The binder covered a surface of the TnsA endonuclease N-terminal domain-containing protein from Eubacteriales where helices lie beside a strand, mixing hydrophobic side chains with charged ones. The starting design was a helical minibinder of 92 residues. All structures and all shifts in binding described here came from computation, not measurement.

Target: MEKANLKAREYRFFSQKNQKMICLHSEQALAYARYLEDRLWVAAYEACVPLELTDQIDPWGIRPLYFKTAWVSDFHLVYTDGKQAVRELVRLEDLKKQAIIERLELSRRYWMGVAFSHPVEWKVEVVDYKKSL

Starting design: MLEEYKRLILDFIEEVMEVIRSPESREEKKRRLERILERMYERMEEIRGSSDELVDLYHDLIIVVLAYVTSPGNREEYLRELEEIEEAVRRV

The predicted pose of the binder on its target:
């Protein structure tokens, strides 16, 4: 999960499943996109999905500044059976950082709110131990 | 060797569930779970010697514990997630 205006290295990737060029901002996201292309159960996906933050999200235990920050989730997936999923990519070493834990929890609360009205599976993917997903 | 790694992970899961089920305060649970997390991070290089599947489940366990510490909402929901991880470890 990243800030929406993060200036980072750009990786351009042609997605066969989406039939368009997509822009990714890390080697980990590129590797994960390649992994999604090869999954028979994944029909489509979107990268860098904006979160529309609201006052409706439970703020407990999350720093107030994060509710004023524009965030994107890393991937939103549509499975071949029509079910949806969100995946947040993280490096293992970053899971020790309170700021990262709070961002992940914000994402979880956001997507669980969406899940009450539209089912979405939410999961964190630790990506730095797999060289080829 | 694989059974040794599975046992290590199952032991951590049991420790985590015991803390969550305990009648201790939220702050005491947080402190105990953070100590368990430190031990889990210390054993990470050892676990990387096992299988990609066990490493994935070990990361899933860490993530559930972190989510509980940050938002200790519905206890039963977290216990159910831990039981699912436990079952998955046994099936490896």
């Amino acid at each position: 999960m990243e800030k929406a205006n993060l200036k980072a290295r750009e990786y351009r990737f042609f997605s066969q499943k989406n039939q368009k060029m997509i822009c990714l901002h890390s080697e980990q996201a590129l590797a994960y996109a390649r992994y999604l292309e090869d999954r028979l159960w994944v029909a489509a996906y979107e990268a860098c999905v904006p979160l529309e933050l609201t006052d409706q999200i439970d703020p407990w235990g999350i720093r107030p500044l994060y509710f004023k920050t524009a965030w994107v989730s890393d991937f939103h997936l549509v499975y071949t059976d029509g079910k949806q999923a969100v995946r947040e990519l993280v490096r293992l070493e970053d899971l020790k950082k309170q700021a990262i834990i709070e961002r992940l929890e914000l994402s979880r609360r956001y997507w669980m709110g969406v899940a009450f009205s539209h089912p979405v599976e939410w999961k964190v993917e630790v990506v730095d131990y797999k060289k080829s997903l | 060797m694989l059974e040794e790694y599975k046992r290590l992970i199952l032991d951590f899961i049991e420790e985590v569930m015991e803390v969550i089920r305990s009648p201790e305060s939220r702050e005491e649970k947080k402190r105990r779970l953070e100590r368990i997390l430190e031990r889990m991070y210390e054993r990470m290089e050892e676990i990387r010697g096992s299988s990609d599947e066990l490493v994935d489940l070990y990361h899933d366990l860490i993530i559930v514990v972190l989510a509980y510490v940050t938002s200790p909402g519905n206890r039963e929901e977290y216990l159910r997630e831990l039981e699912e991880i436990e079952e998955a470890v046994r099936r490896v």

Every change was made in the binder, and each step was built on and compared with the running best.

## Step 1

Tyr41Phe, Arg48Lys and Val55Phe gave weaker predicted binding. In helix 2, Tyr41 had rested on target Leu92 and Lys96, and Arg48 had grazed Leu92; Val55 in helix 3 had no regular partner. The variant could not be placed reliably, leaving no new contacts to explain the loss.

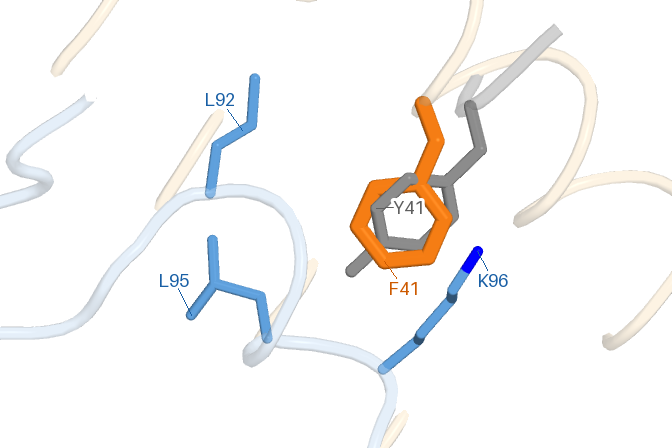
Tyr41Phe near target Leu92, Leu95 and Lys96, with the old side chain gray, the new one orange and target residues blue. The close-ups each come from a single predicted structure, whose polar contacts are dashed; a bond that most other predictions lack is treated as absent in the text.

## Step 2

With Glu24Leu, Arg48Lys and Ile63Val, the design was inferior by the score. Glu24 lay in a loop without lasting target contact, whereas Ile63 in helix 3 had packed against target Leu95 and Val124. Valine's shorter side chain may have filled that space less well, but the binding mode was uncertain.

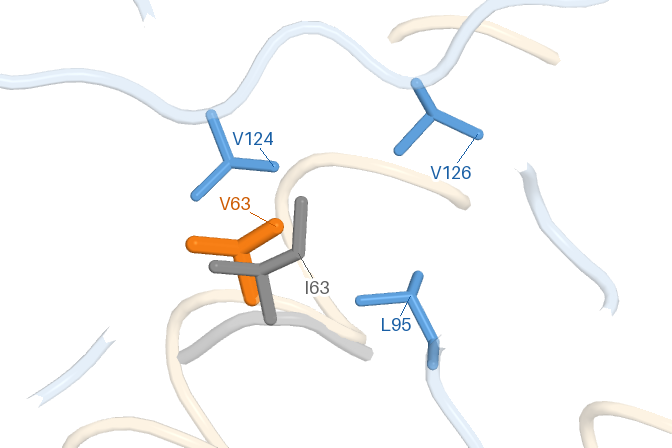
Ile63Val near target Leu95, Val124 and Val126.

## Step 3

Ser25Pro, Ile47Met and Ser71Thr weakened predicted binding. Of the three, only Ser71 in helix 3 had consistently engaged the target, through a hydrogen bond to Glu105. Threonine retains a hydroxyl, but no dependable model showed whether the bond survived.

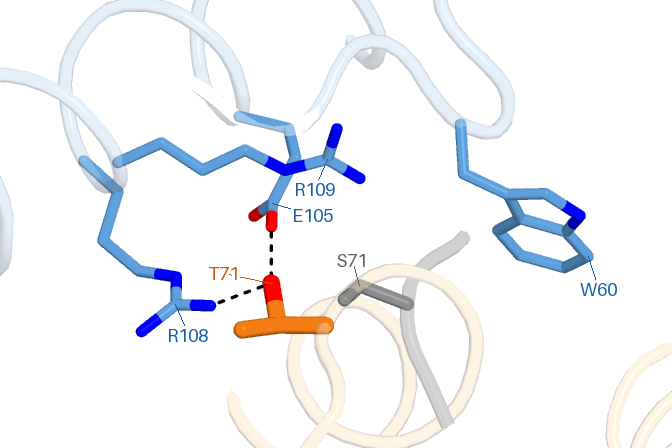
Ser71Thr near target Trp60, Glu105, Arg108 and Arg109.

## Step 4

Predicted binding was weaker after Tyr41Asn and Arg48Phe. Beside target Leu92, one change replaced a ring with a small polar group and the other replaced a charge with a ring. The complex was too uncertain to reveal which mattered.

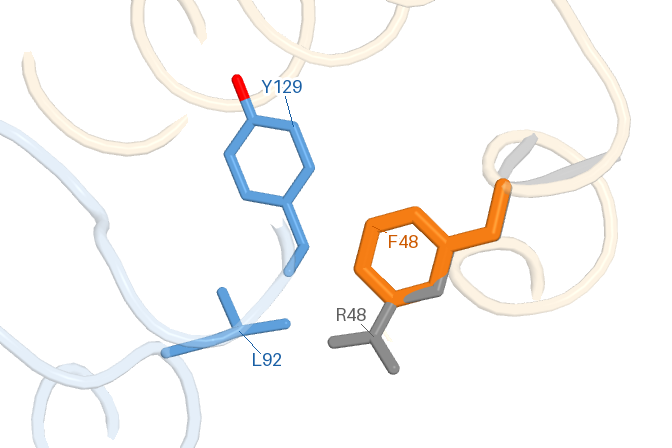
Arg48Phe, overlaid on the earlier pose, near target Leu92 and Tyr129.

## Step 5

Val55Phe, Ile63Val and Ser71Thr together were inferior by the score. All lay in helix 3, adding bulk at a position without steady contact, trimming the side chain on target Leu95 and Val124, and branching the one on Glu105. No clear binding mode emerged.

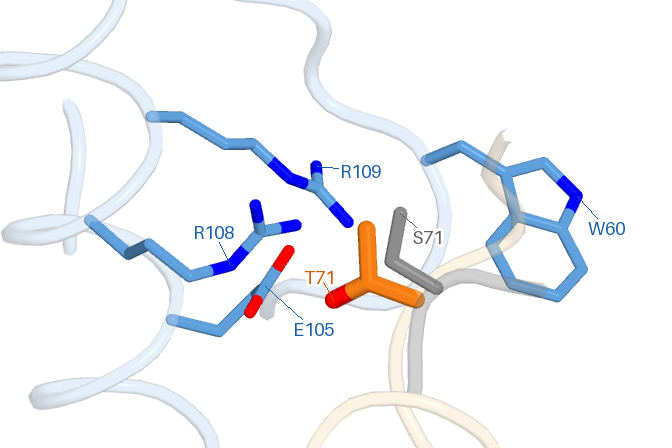
Ser71Thr, overlaid on the earlier pose, near target Trp60, Glu105, Arg108 and Arg109.

## Step 6

Tyr41Val, Asp52Tyr and Pro72Ala led to weaker predicted binding. Asp52 had no stable partner, and the loop residue Pro72 had only brushed target Trp60. Losing the ring at 41 may have reduced packing on target Leu92 and Lys96, although the placement was too doubtful to confirm this.

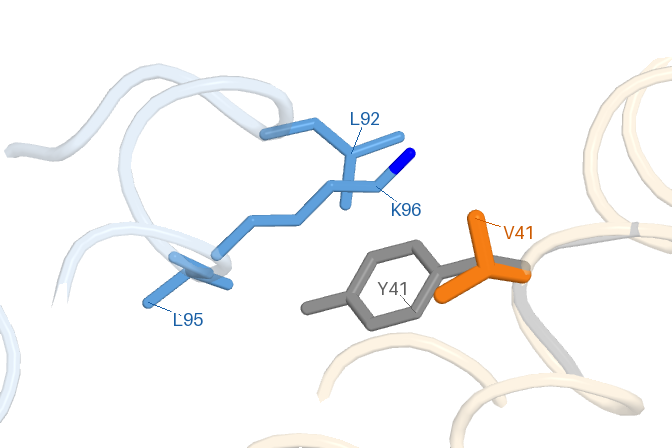
Tyr41Val, overlaid on the earlier pose, near target Leu92, Leu95 and Lys96.

## Step 7

The pair Val55Lys and Leu66Val was inferior by the score. Leu66 in helix 3 had lain against target Leu95 and Ile101. Valine reaches less far and favors helices less, a possible cost that the poorly defined complex could not separate from the added charge at 55.

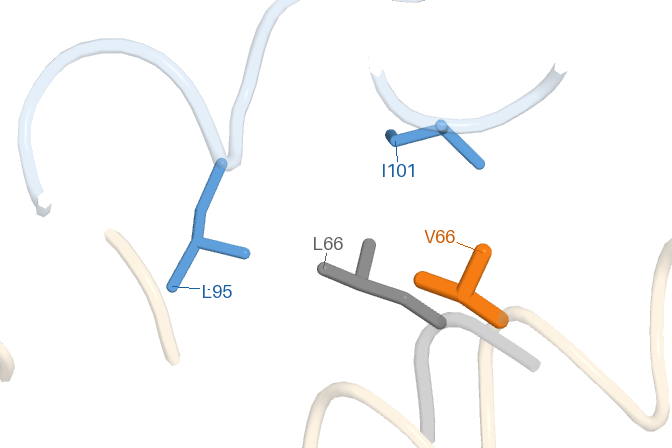
Leu66Val near target Leu95 and Ile101.

## Step 8

His59Arg, Ile63Val and Ser71Thr made predicted binding weaker. His59 in helix 3 had packed on target Val126, a nonpolar partner that offers nothing to balance arginine's charge. That mismatch remained conjecture, since the variant lacked a trustworthy pose.

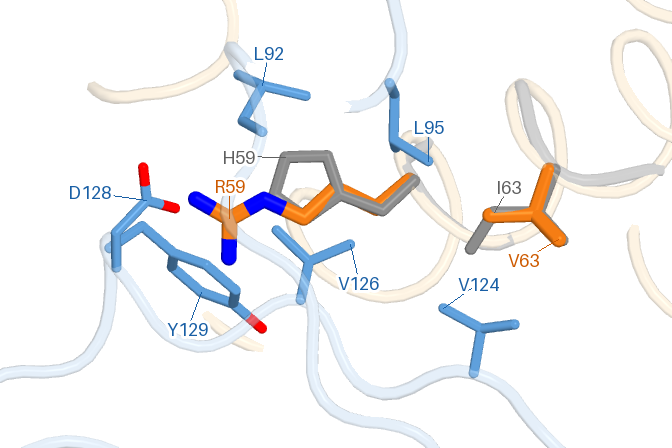
Ile63Val and His59Arg, overlaid on the earlier pose, near target Leu95, Val124, Val126 and Tyr129.

## Step 9

Arg26His alone was inferior by the score. Arg26 in helix 2 had made no sustained target contact, and the variant's position was unresolved, so the contacts did not account for the result.

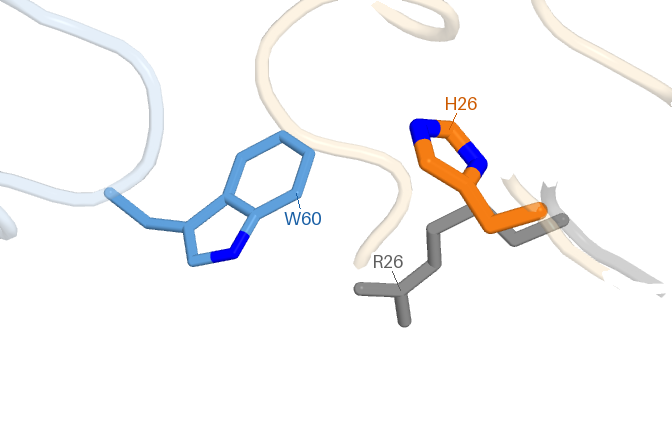
Arg26His with target Trp60.

## Step 10

Predicted binding was weaker with Arg26Lys, Ile63Val and Glu77Gln. The first change conserved a charge, the second shortened a hydrophobic contact residue, and the third neutralized a helix 4 residue that had skimmed target Met112. No reliable complex was available to distinguish their effects.

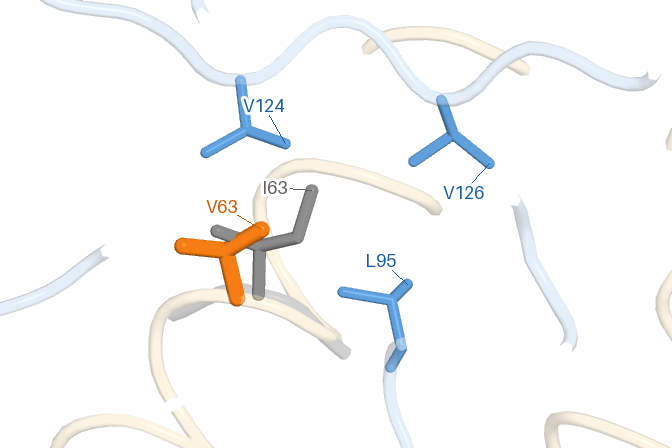
Ile63Val near target Leu95, Val124 and Val126.

## Step 11

Asp56Glu and Ile63Leu produced a design inferior by the score, and the starting design remained the running best. Glutamate lengthened a helix 3 acid with no regular partner, while leucine moved the branch point of the side chain facing target Leu95 and Val124. Shape may have mattered at 63, but the binding mode was unsettled.

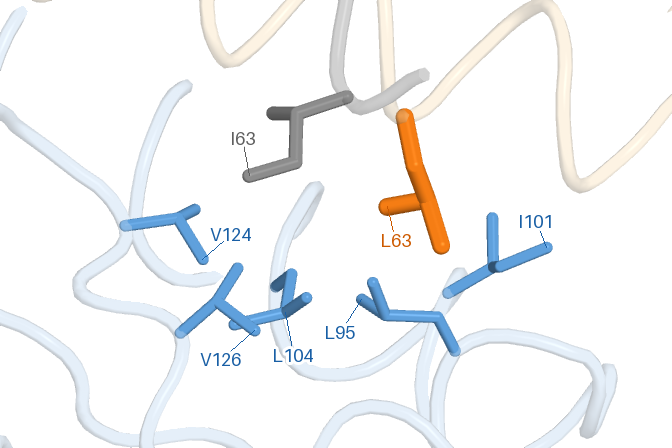
Ile63Leu near target Leu95, Ile101, Leu104, Val124 and Val126.

## Step 12

Tyr41Phe, Asp56Ser and His59Ile gave far stronger predicted binding, and all three were carried forward. Phe41 packed on target Leu95 and Lys96, where tyrosine had met Leu92 and Lys96. Ser56 formed a hydrogen bond to target Lys130, and Ile59 kept the contact with target Val126 while adding Tyr129.

Binder Met44 and Arg48 also gained backbone hydrogen bonds with target Tyr129, and Met44 packed against it, although binder Leu66 lost target Leu95. A nonpolar residue at 59 plausibly helped seat the Tyr129 ring between helices 2 and 3, but no change was tested alone.

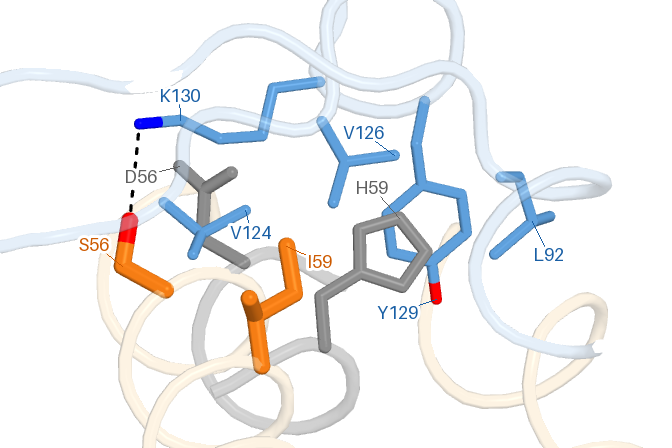
His59Ile and Asp56Ser near target Val124, Val126, Tyr129 and Lys130.

## Step 13

Arg48Asn weakened predicted binding and was dropped. Asparagine still touched target Tyr129 but lost the hydrogen bond, probably because it was too short. Binder Val55 and Ser56 also lost target Lys130, and binder Tyr78 lost its bond to target Arg108. Renewed contacts from binder Leu66 to target Leu95 and binder Ser71 to target Glu105 evidently did not compensate.

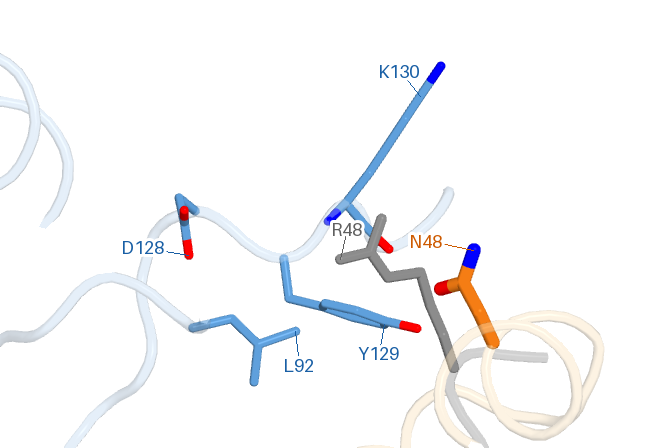
Arg48Asn near target Leu92, Asp128, Tyr129 and Lys130.

## Step 14

Ser71Thr on its own was far superior by the score and became the running best. Serine had touched target Trp60 and hydrogen-bonded to Arg109; threonine instead packed on target Gly61, Glu102 and Glu105. Binder Arg48, Leu66 and Thr70 gained contacts with target Lys131, Leu95 and Gln98, respectively, while the bond from binder Tyr78 to target Arg108 disappeared.

The extra methyl group may have improved the fit between the target's loop and helix. The same change had appeared in three inferior variants, so its benefit was probably either masked by its companions or dependent on the changes from step 12.

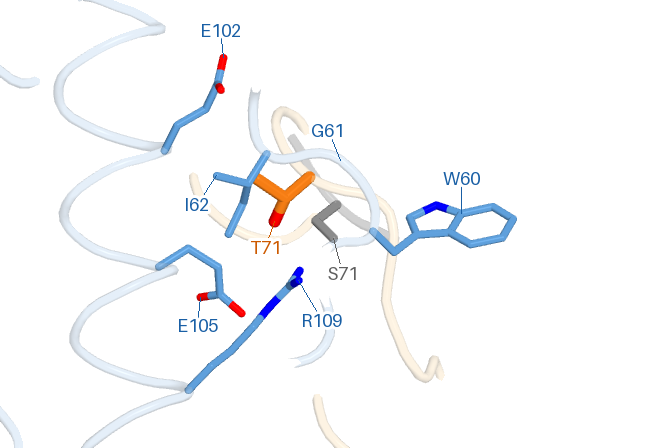
Ser71Thr, with the old binder overlaid on the new pose, near target Trp60, Gly61, Glu102, Glu105 and Arg109.

## Step 15

Predicted binding was stronger with Arg48Lys and Pro72Asn, and both were kept. Lys48 preserved the packing on target Tyr129 and the hydrogen bond to its backbone, but not the contact with Lys131. Asn72 exchanged proline's packing on target Trp60 and Gly61, and its bond to Arg109, for a backbone hydrogen bond with Trp60.

Binder Thr71 also gained a backbone bond with target Trp60 while losing Glu102, and binder Ser56 switched from target Lys130 to Lys123. Replacing proline frees a backbone amide and relaxes the loop, which may have helped. Lys48 had featured in two inferior variants, and its own contribution remained unknown.

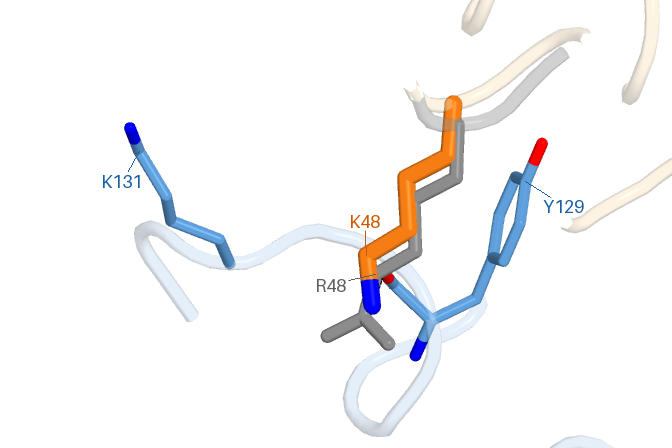
Arg48Lys near target Tyr129 and Lys131.

## Step 16

Thr70Trp and Thr71Asp gave far weaker predicted binding and were discarded. At the end of helix 3, Trp70 added target Lys96 and Lys97 to threonine's partners, Gln98 and Ile101. Asp71 merely touched target Trp60, losing the backbone bond and the packing on Gly61 and Glu105.

The binder shifted. Its Glu45 picked up target Tyr129, but its Met44 lost the hydrogen bond to that residue, Ile59 lost its packing there, and Ile63 lost target Trp122. Tryptophan's bulk, repulsion between aspartate and target Glu105, or both may have displaced the helix.

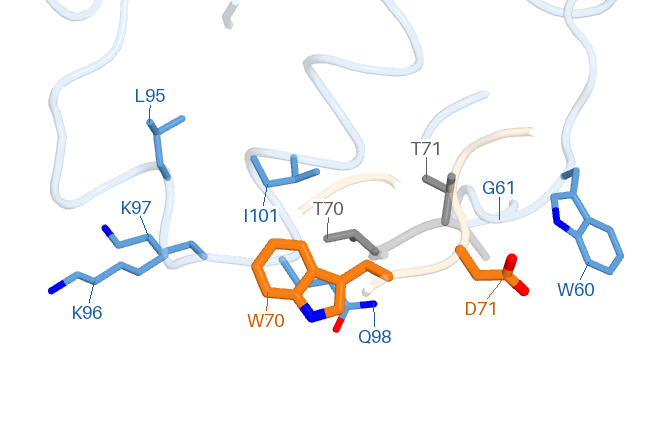
Thr70Trp and Thr71Asp near target Trp60, Gly61, Lys96, Lys97, Gln98 and Ile101.

## The final design

The design from step 15 was the best overall, with a confidently modelled interface and far stronger predicted binding than the start. It carried Tyr41Phe, Arg48Lys, Asp56Ser, His59Ile, Ser71Thr and Pro72Asn.

Final design: MLEEYKRLILDFIEEVMEVIRSPESREEKKRRLERILERMFERMEEIKGSSDELVSLYIDLIIVVLAYVTTNGNREEYLRELEEIEEAVRRV

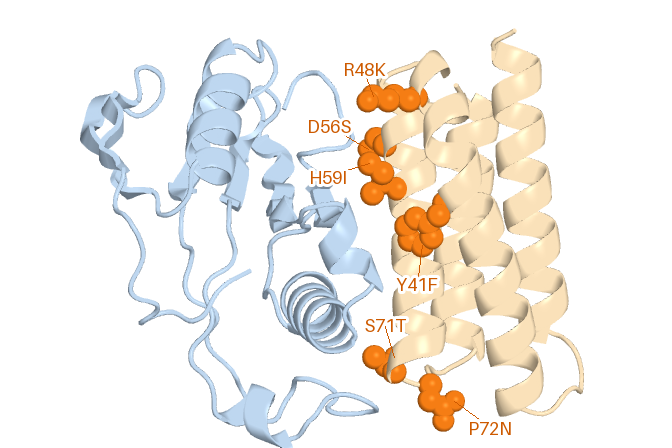
The final complex, with the target pale blue, the binder pale orange and side chains that differ from the start as orange spheres.

## What the predictions favored

The predictions favored a hydrophobic core in which binder Phe41, Met44, Ile59, Ile63 and Leu66 covered target Leu92, Leu95, Ile101, Trp122, Val124 and Val126. At one edge, binder Met44, Val55 and Ile59 surrounded target Tyr129, and a long hydrogen-bond donor at 48, lysine or arginine, reached its backbone.

At the other edge, they favored small, neutral threonines at binder positions 70 and 71, with Thr71 and Asn72 making backbone bonds with target Trp60. Polar binder residues completed the rim: Ser56 and Asp60 paired with target Lys123, Glu77 and Glu81 with target Arg108, and Tyr78 with target Glu105.

The predictions argued against short asparagine at 48 and against combining a bulky residue at 70 with an acid at 71. Replacing Ile63, shortening Leu66 or removing the ring at 41 also appeared only in inferior variants, though always alongside other changes and without reliable poses, so those cautions were less certain.